Student: The target is RppH_4, a protein from Pseudomonadota, and the binder is a nanobody. What does the site look like?

Tutor: It spans an exposed strand, neighboring strands and loops, and a helix near the end of the target chain. Nothing here is measured in a lab: the structures and the effect of each replacement are computed.

Student: The target sequence is MRERKAARLMVISPAKQVLLFRFVHKDGALAGRNYWATPGGGVEAGETYHSAAIRELREETGITVSGVGESVAERSFPLMLPSGETVLAIERYFVVRAPSEALSRAEWTAEETQVMADHRWWSAAELRTTTDTVWPQGLVEMLEDAGAF

The starting nanobody is QVQLVESGGGLVQAGGSLRLSCAASRRTDSIRFMAWFRQAPGKEREFVAKISWLSGSTTYGDSVKGRFTISRDNAEYLVYLQMDSLKPEDTAVYYCAAQEGEWWYRGARYYDYWGQGTQVTVSS

How do they meet?

Tutor: I number each chain sequentially, without an antibody scheme. The binder's CDR3 loop runs along the target strand from Val72 to Ser76, pairing backbone to backbone, and also reaches the helix carrying Met142 and Asp145. CDR2 lies against the target's Glu74, Leu88 and Arg92. Each variant is compared with the working design, the best so far.

Student: What happens with the binder's tryptophan 104 to valine and tyrosine 110 to asparagine, both in CDR3?

Tutor: Together they are predicted to diminish binding sharply. Trp104 lies against the target's Ala73 and Glu74, and Tyr110 hydrogen-bonds to its Asp145. The variant has no reliable placement, so its contacts are unknown. Losing aromatic surface may be the cause, but neither replacement can be singled out. The starting design stays.

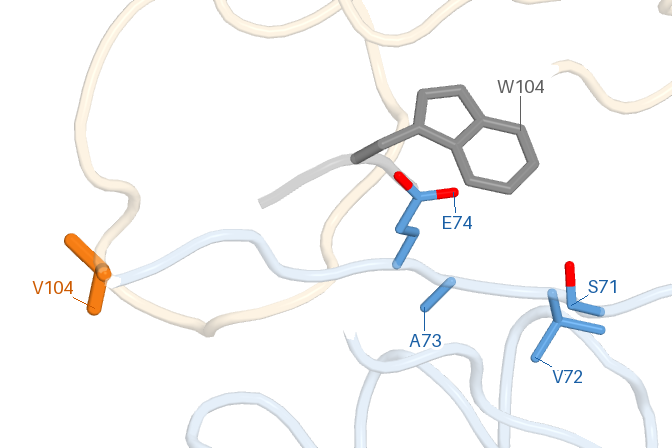
Tryptophan 104 to valine, overlaid on the earlier pose by target Ser71 to Glu74, with the old side chain gray, the new one orange and target residues blue. Only one of the repeated predictions is pictured each time, with dashes for its possible hydrogen bonds; only those that persist from model to model count as bonds in the text.

Student: And glycine 107 to serine, in the same loop?

Tutor: That is expected to help. Gly107 has no lasting contact with the target, while serine rests against Asp145 on the target helix. A small hydroxyl suits a carboxylate neighbor, and serine may also make the loop less floppy. This becomes the working design.

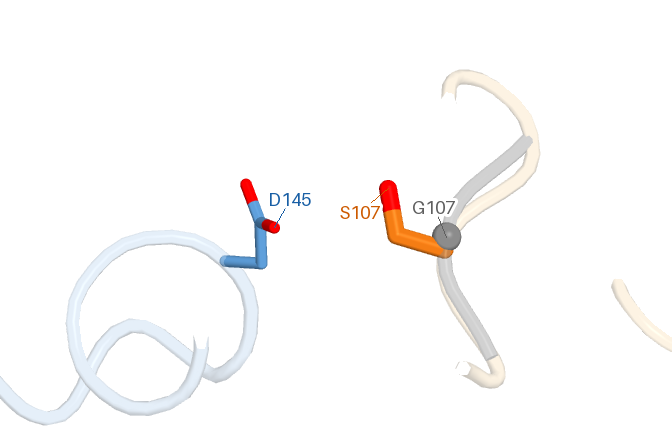
Glycine 107 to serine, beside target Asp145.

Student: What about tryptophan 53 to leucine, in CDR2?

Tutor: It is predicted to boost binding, and Leu53 is carried forward. Neither side chain touches the target consistently, so the contacts don't explain the gain.

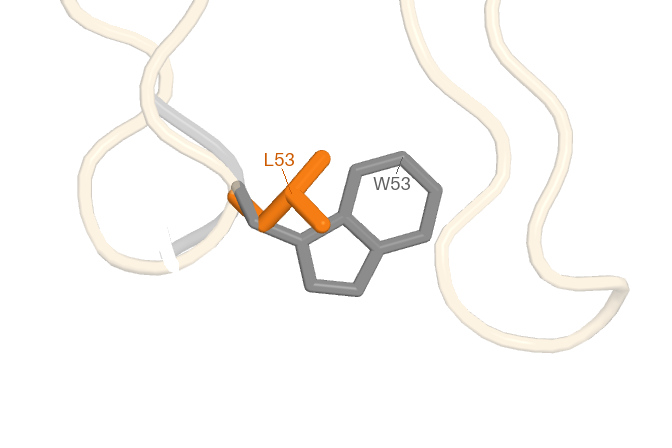
Tryptophan 53 to leucine, with no target residue near enough to draw.

Student: How about glutamine 99 to leucine with tyrosine 110 to phenylalanine, in CDR3?

Tutor: The pair is expected to help, and both join the working design. Position 99 makes no regular target contact either way. At 110, the ring gives up its hydrogen bond to the target's Asp145 and settles against Glu141 and Met142. The binder's Trp104 also gains contact with target Ser71, while its Tyr105 leaves Ala73. A nonpolar ring plausibly suits methionine, but the credit could belong to either replacement.

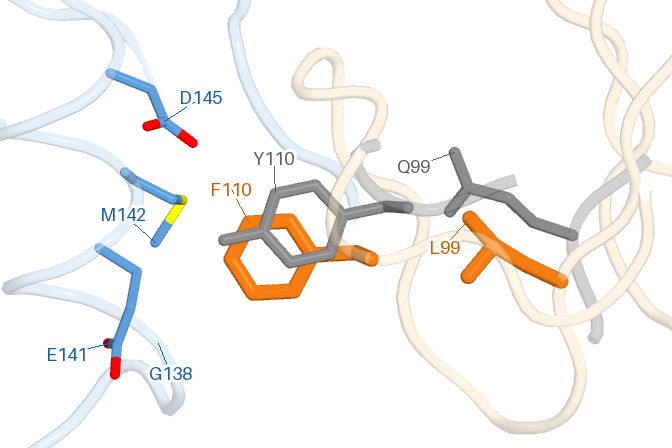
Tyrosine 110 to phenylalanine and glutamine 99 to leucine, with target Gly138, Glu141, Met142 and Asp145.

Student: What does arginine 106 to lysine do?

Tutor: Predicted binding is essentially unchanged. Lysine loses this CDR3 residue's hydrogen bond to the backbone of target Ser71, but keeps its packing and backbone pairing with Val72. That suggests the lost bond matters little. The working design keeps Arg106.

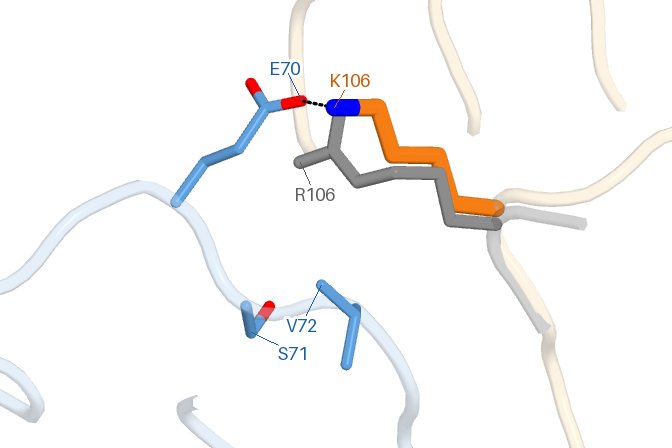
Arginine 106 to lysine, near target Glu70, Ser71 and Val72.

Student: Suppose we combine tryptophan 103 to isoleucine with phenylalanine 110 to tyrosine.

Tutor: That is expected to hurt badly, so neither is kept. In CDR3, Trp103 nestles among the target's Arg75, Tyr93, Pro136 and Gln137, hydrogen-bonding to Gln137. Isoleucine retains only Arg75. Tyr110 trades target Met142 for a hydrogen bond to Asp145. The binder's Trp104 also loses Ser71 and Val72, and Arg106 takes over from Lys65 in the salt bridge to target Glu70. This variant alone cannot apportion the blame.

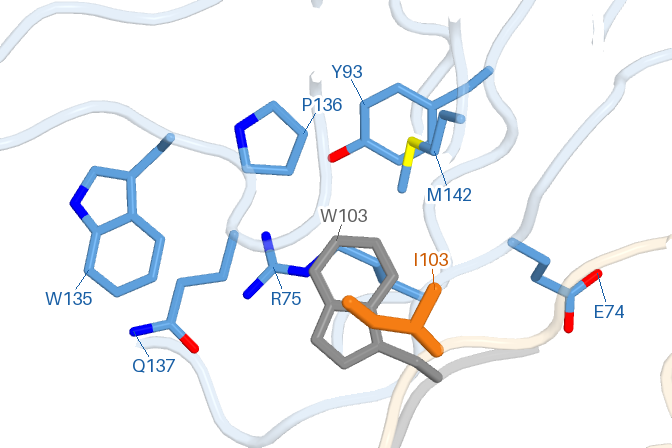
Tryptophan 103 to isoleucine, among target residues including Arg75, Tyr93, Pro136 and Gln137.

Student: And tyrosine 105 to leucine with phenylalanine 110 to tyrosine?

Tutor: A large drop in binding is predicted, and the working design stands. Leu105 touches the target's Met142, as Tyr105 does, while Tyr110 turns from Glu141 and Met142 toward Asp145. Along the target strand, the binder's Trp104 loses Ser71 and its Arg106 stops packing against Val72. CDR3 may be seated less snugly, through either replacement or both.

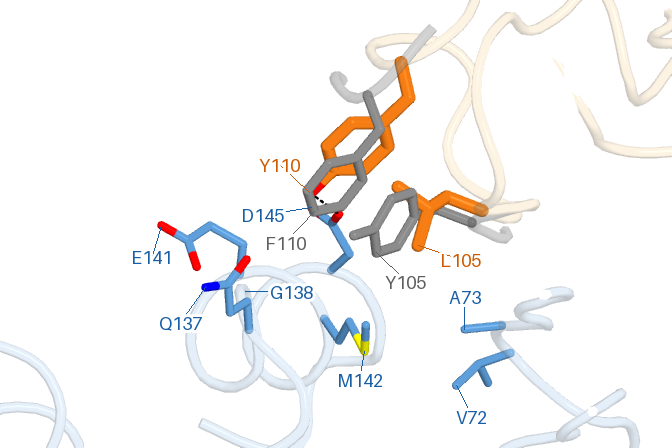
Tyrosine 105 to leucine and phenylalanine 110 to tyrosine, with target residues including Ala73, Glu141, Met142 and Asp145.

Student: What about tryptophan 103 to isoleucine alone?

Tutor: Even alone, it is predicted to diminish binding greatly, and it is dropped. Isoleucine touches the target's Arg75 and Met142 but loses Tyr93, Pro136 and Gln137, and the binder's Trp104 and Arg106 lose some packing along the strand. Being hydrophobic is apparently not enough. Tryptophan's broad ring can span this hollow and donate a hydrogen bond, and isoleucine can do neither.

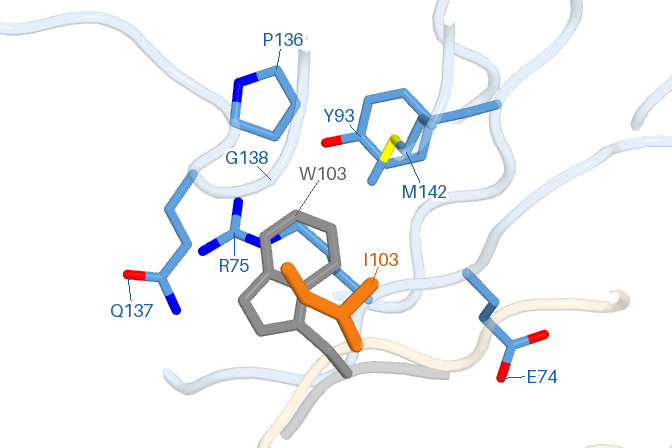
Tryptophan 103 to isoleucine alone, with target residues including Arg75, Tyr93, Gln137 and Met142.

Student: And tyrosine 105 to leucine alone?

Tutor: It too is expected to hurt severely, so Tyr105 stays. Leucine still meets the target's Met142, and the only contact lost is between the binder's Trp104 and target Ser71. That hardly accounts for so large an effect. Perhaps a flat aromatic ring fits against methionine better, or braces the loop.

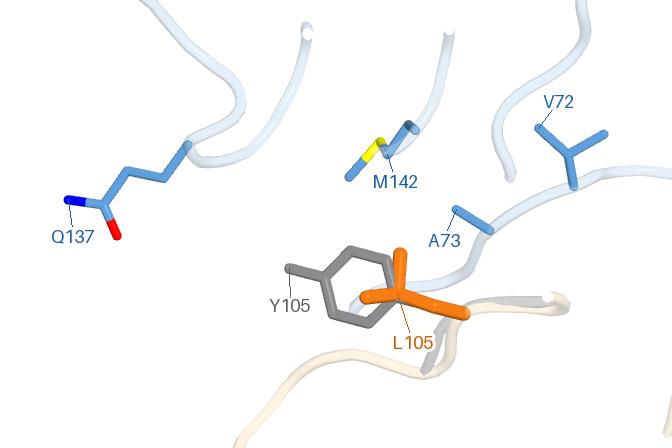
Tyrosine 105 to leucine alone, near target Val72, Ala73, Gln137 and Met142.

Student: What follows from phenylalanine 33 to serine, in CDR1, with tryptophan 103 to aspartate?

Tutor: The pair is predicted to diminish binding steeply and is not kept. Phe33 only grazes the target's Glu74 and Ser76, and serine loses even that. Asp103 keeps target Arg75 and hydrogen-bonds to the Ser76 backbone, but gives up Tyr93, Pro136 and Gln137. The nanobody shifts: Tyr105 and Phe110 gain contacts, while in CDR2 Leu54 leaves target Leu88 and Ser57 loses its bond to Glu74. Losing Trp103 could be enough, judging by isoleucine, though serine's share is unknown.

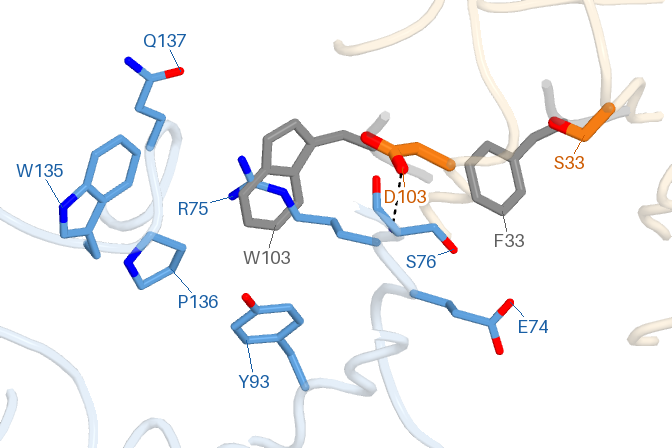
Tryptophan 103 to aspartate and phenylalanine 33 to serine, with target residues including Glu74, Arg75, Ser76 and Tyr93.

Student: How does tyrosine 105 to aspartate fare?

Tutor: It is expected to hurt a great deal and is set aside. No dependable arrangement of the complex emerges. A short, charged side chain is probably a poor partner for the target's Met142, and since leucine also does badly, the aromatic ring itself seems to matter.

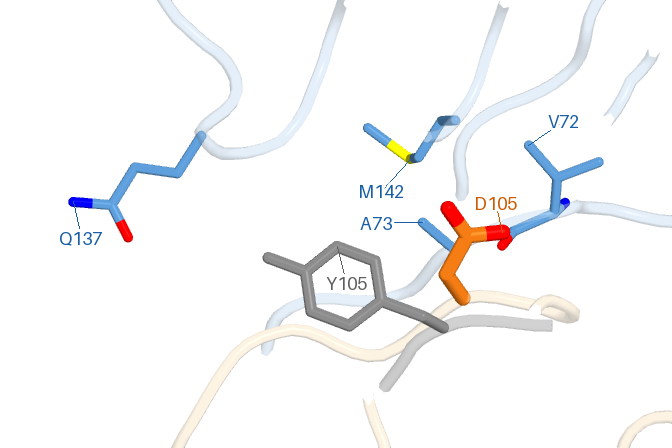
Tyrosine 105 to aspartate, overlaid on the earlier pose near target Val72, Ala73, Gln137 and Met142.

Student: And tryptophan 104 to lysine?

Tutor: This is predicted to diminish binding drastically, so Trp104 remains. In the working design it covers the target strand from Ser71 to Glu74 and pairs with the Glu74 backbone. With lysine, the nanobody's position is uncertain. Although a positive charge might seem to suit Glu74, I infer that this stretch needs a broad ring, which valine also lacks.

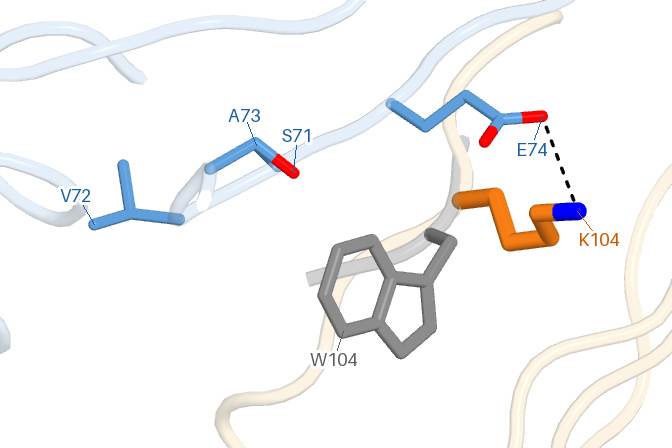
Tryptophan 104 to lysine, beside target Ser71, Val72, Ala73 and Glu74.

Student: What about phenylalanine 33 to tyrosine?

Tutor: It is expected to make no real difference. The added hydroxyl turns a glancing contact into hydrogen bonding with the side chain and backbone of target Ser76. Such bonds may only replace those the groups would make with water. The working design keeps Phe33.

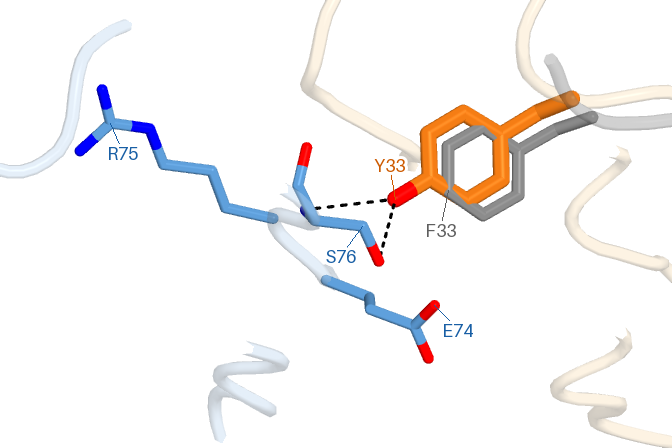
Phenylalanine 33 to tyrosine, near target Glu74, Arg75 and Ser76.

Student: Back in CDR2, what does serine 57 to leucine do?

Tutor: Binding is predicted to diminish substantially, and Ser57 stays. Serine hydrogen-bonds to the target's Glu74 and Arg92. Leucine presses against both, and against Tyr49, but its side chain cannot form such bonds. The binder's Thr59 picks up a bond to Arg92, apparently without compensating. Covering charged groups with a bulky, greasy side chain is the likely cost.

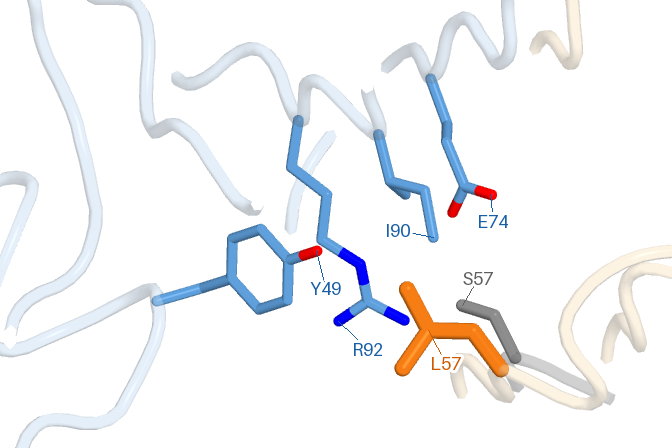
Serine 57 to leucine, among target Tyr49, Glu74, Ile90 and Arg92.

Student: And phenylalanine 33 to arginine?

Tutor: That is expected to hurt heavily and is not adopted. The variant has no trustworthy pose, so contacts cannot explain it. Phenylalanine and tyrosine are both tolerated here, which suggests a ring fits better than a long, charged chain, even with the target's Glu74 nearby.

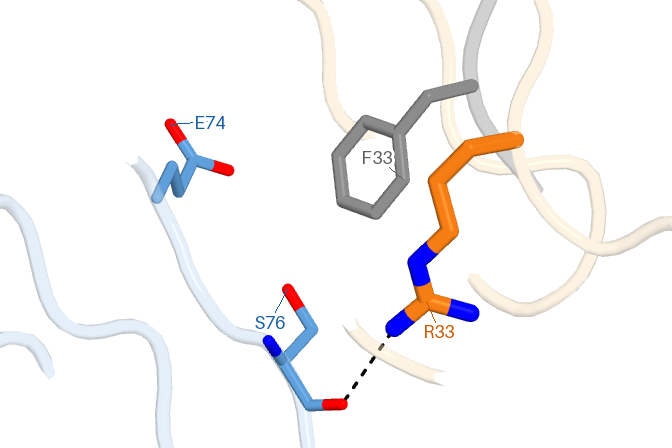
Phenylalanine 33 to arginine, near target Glu74 and Ser76.

Student: What about phenylalanine 110 to serine?

Tutor: It is predicted to diminish binding, though less severely, and Phe110 stays. Serine loses the packing against the target's Glu141 and Met142 and merely brushes Asp145, while the binder's Trp104 loses target Ser71. It seems too small to cover this face of the helix.

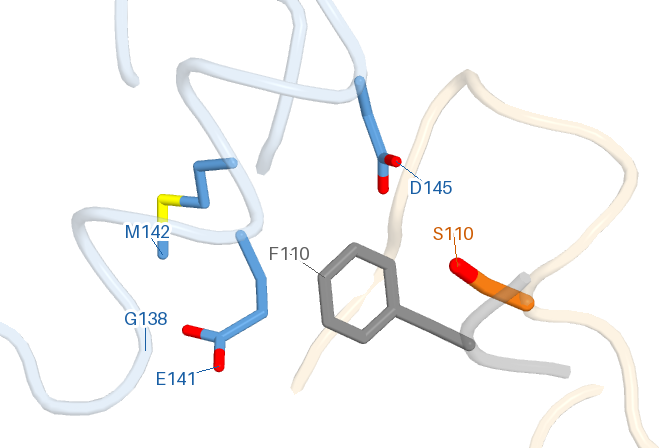
Phenylalanine 110 to serine, beside target Gly138, Glu141, Met142 and Asp145.

Student: Which design comes out best overall?

Tutor: The one carrying tryptophan 53 to leucine, glutamine 99 to leucine, glycine 107 to serine and tyrosine 110 to phenylalanine. It is predicted to bind far better than the starting design, with a confidently modelled interface in which Ser107 also hydrogen-bonds to target Asp145.

Its sequence is QVQLVESGGGLVQAGGSLRLSCAASRRTDSIRFMAWFRQAPGKEREFVAKISLLSGSTTYGDSVKGRFTISRDNAEYLVYLQMDSLKPEDTAVYYCAALEGEWWYRSARFYDYWGQGTQVTVSS

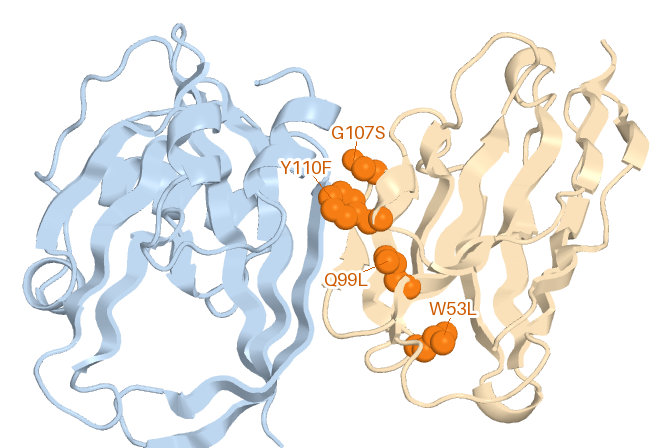
The whole final complex, with the target pale blue, the binder pale orange and the side chains that differ from the start as orange spheres.

Student: So what does this target want from a binder?

Tutor: The predictions favor a CDR3 that pairs with the target's exposed strand and presents large aromatic rings. Trp103 fills the hollow lined by Arg75, Tyr93, Pro136 and Gln137, Trp104 covers Ser71 to Glu74, and Tyr105 and Phe110 lie against Met142. Small hydroxyl side chains suit the charged spots, with the binder's Ser57 meeting Glu74 and Arg92, and its Ser107 meeting Asp145.

Binder position 106 accepts arginine or lysine, and 33 accepts phenylalanine or tyrosine. Leucine is favored at 53 for reasons the contacts leave open, while Leu99 is supported only together with Phe110. The predictions argue against aliphatic or charged replacements at 103 to 105, leucine at 57, arginine at 33 and serine at 110, and against giving up a well-fitted ring for a possible hydrogen bond or salt bridge.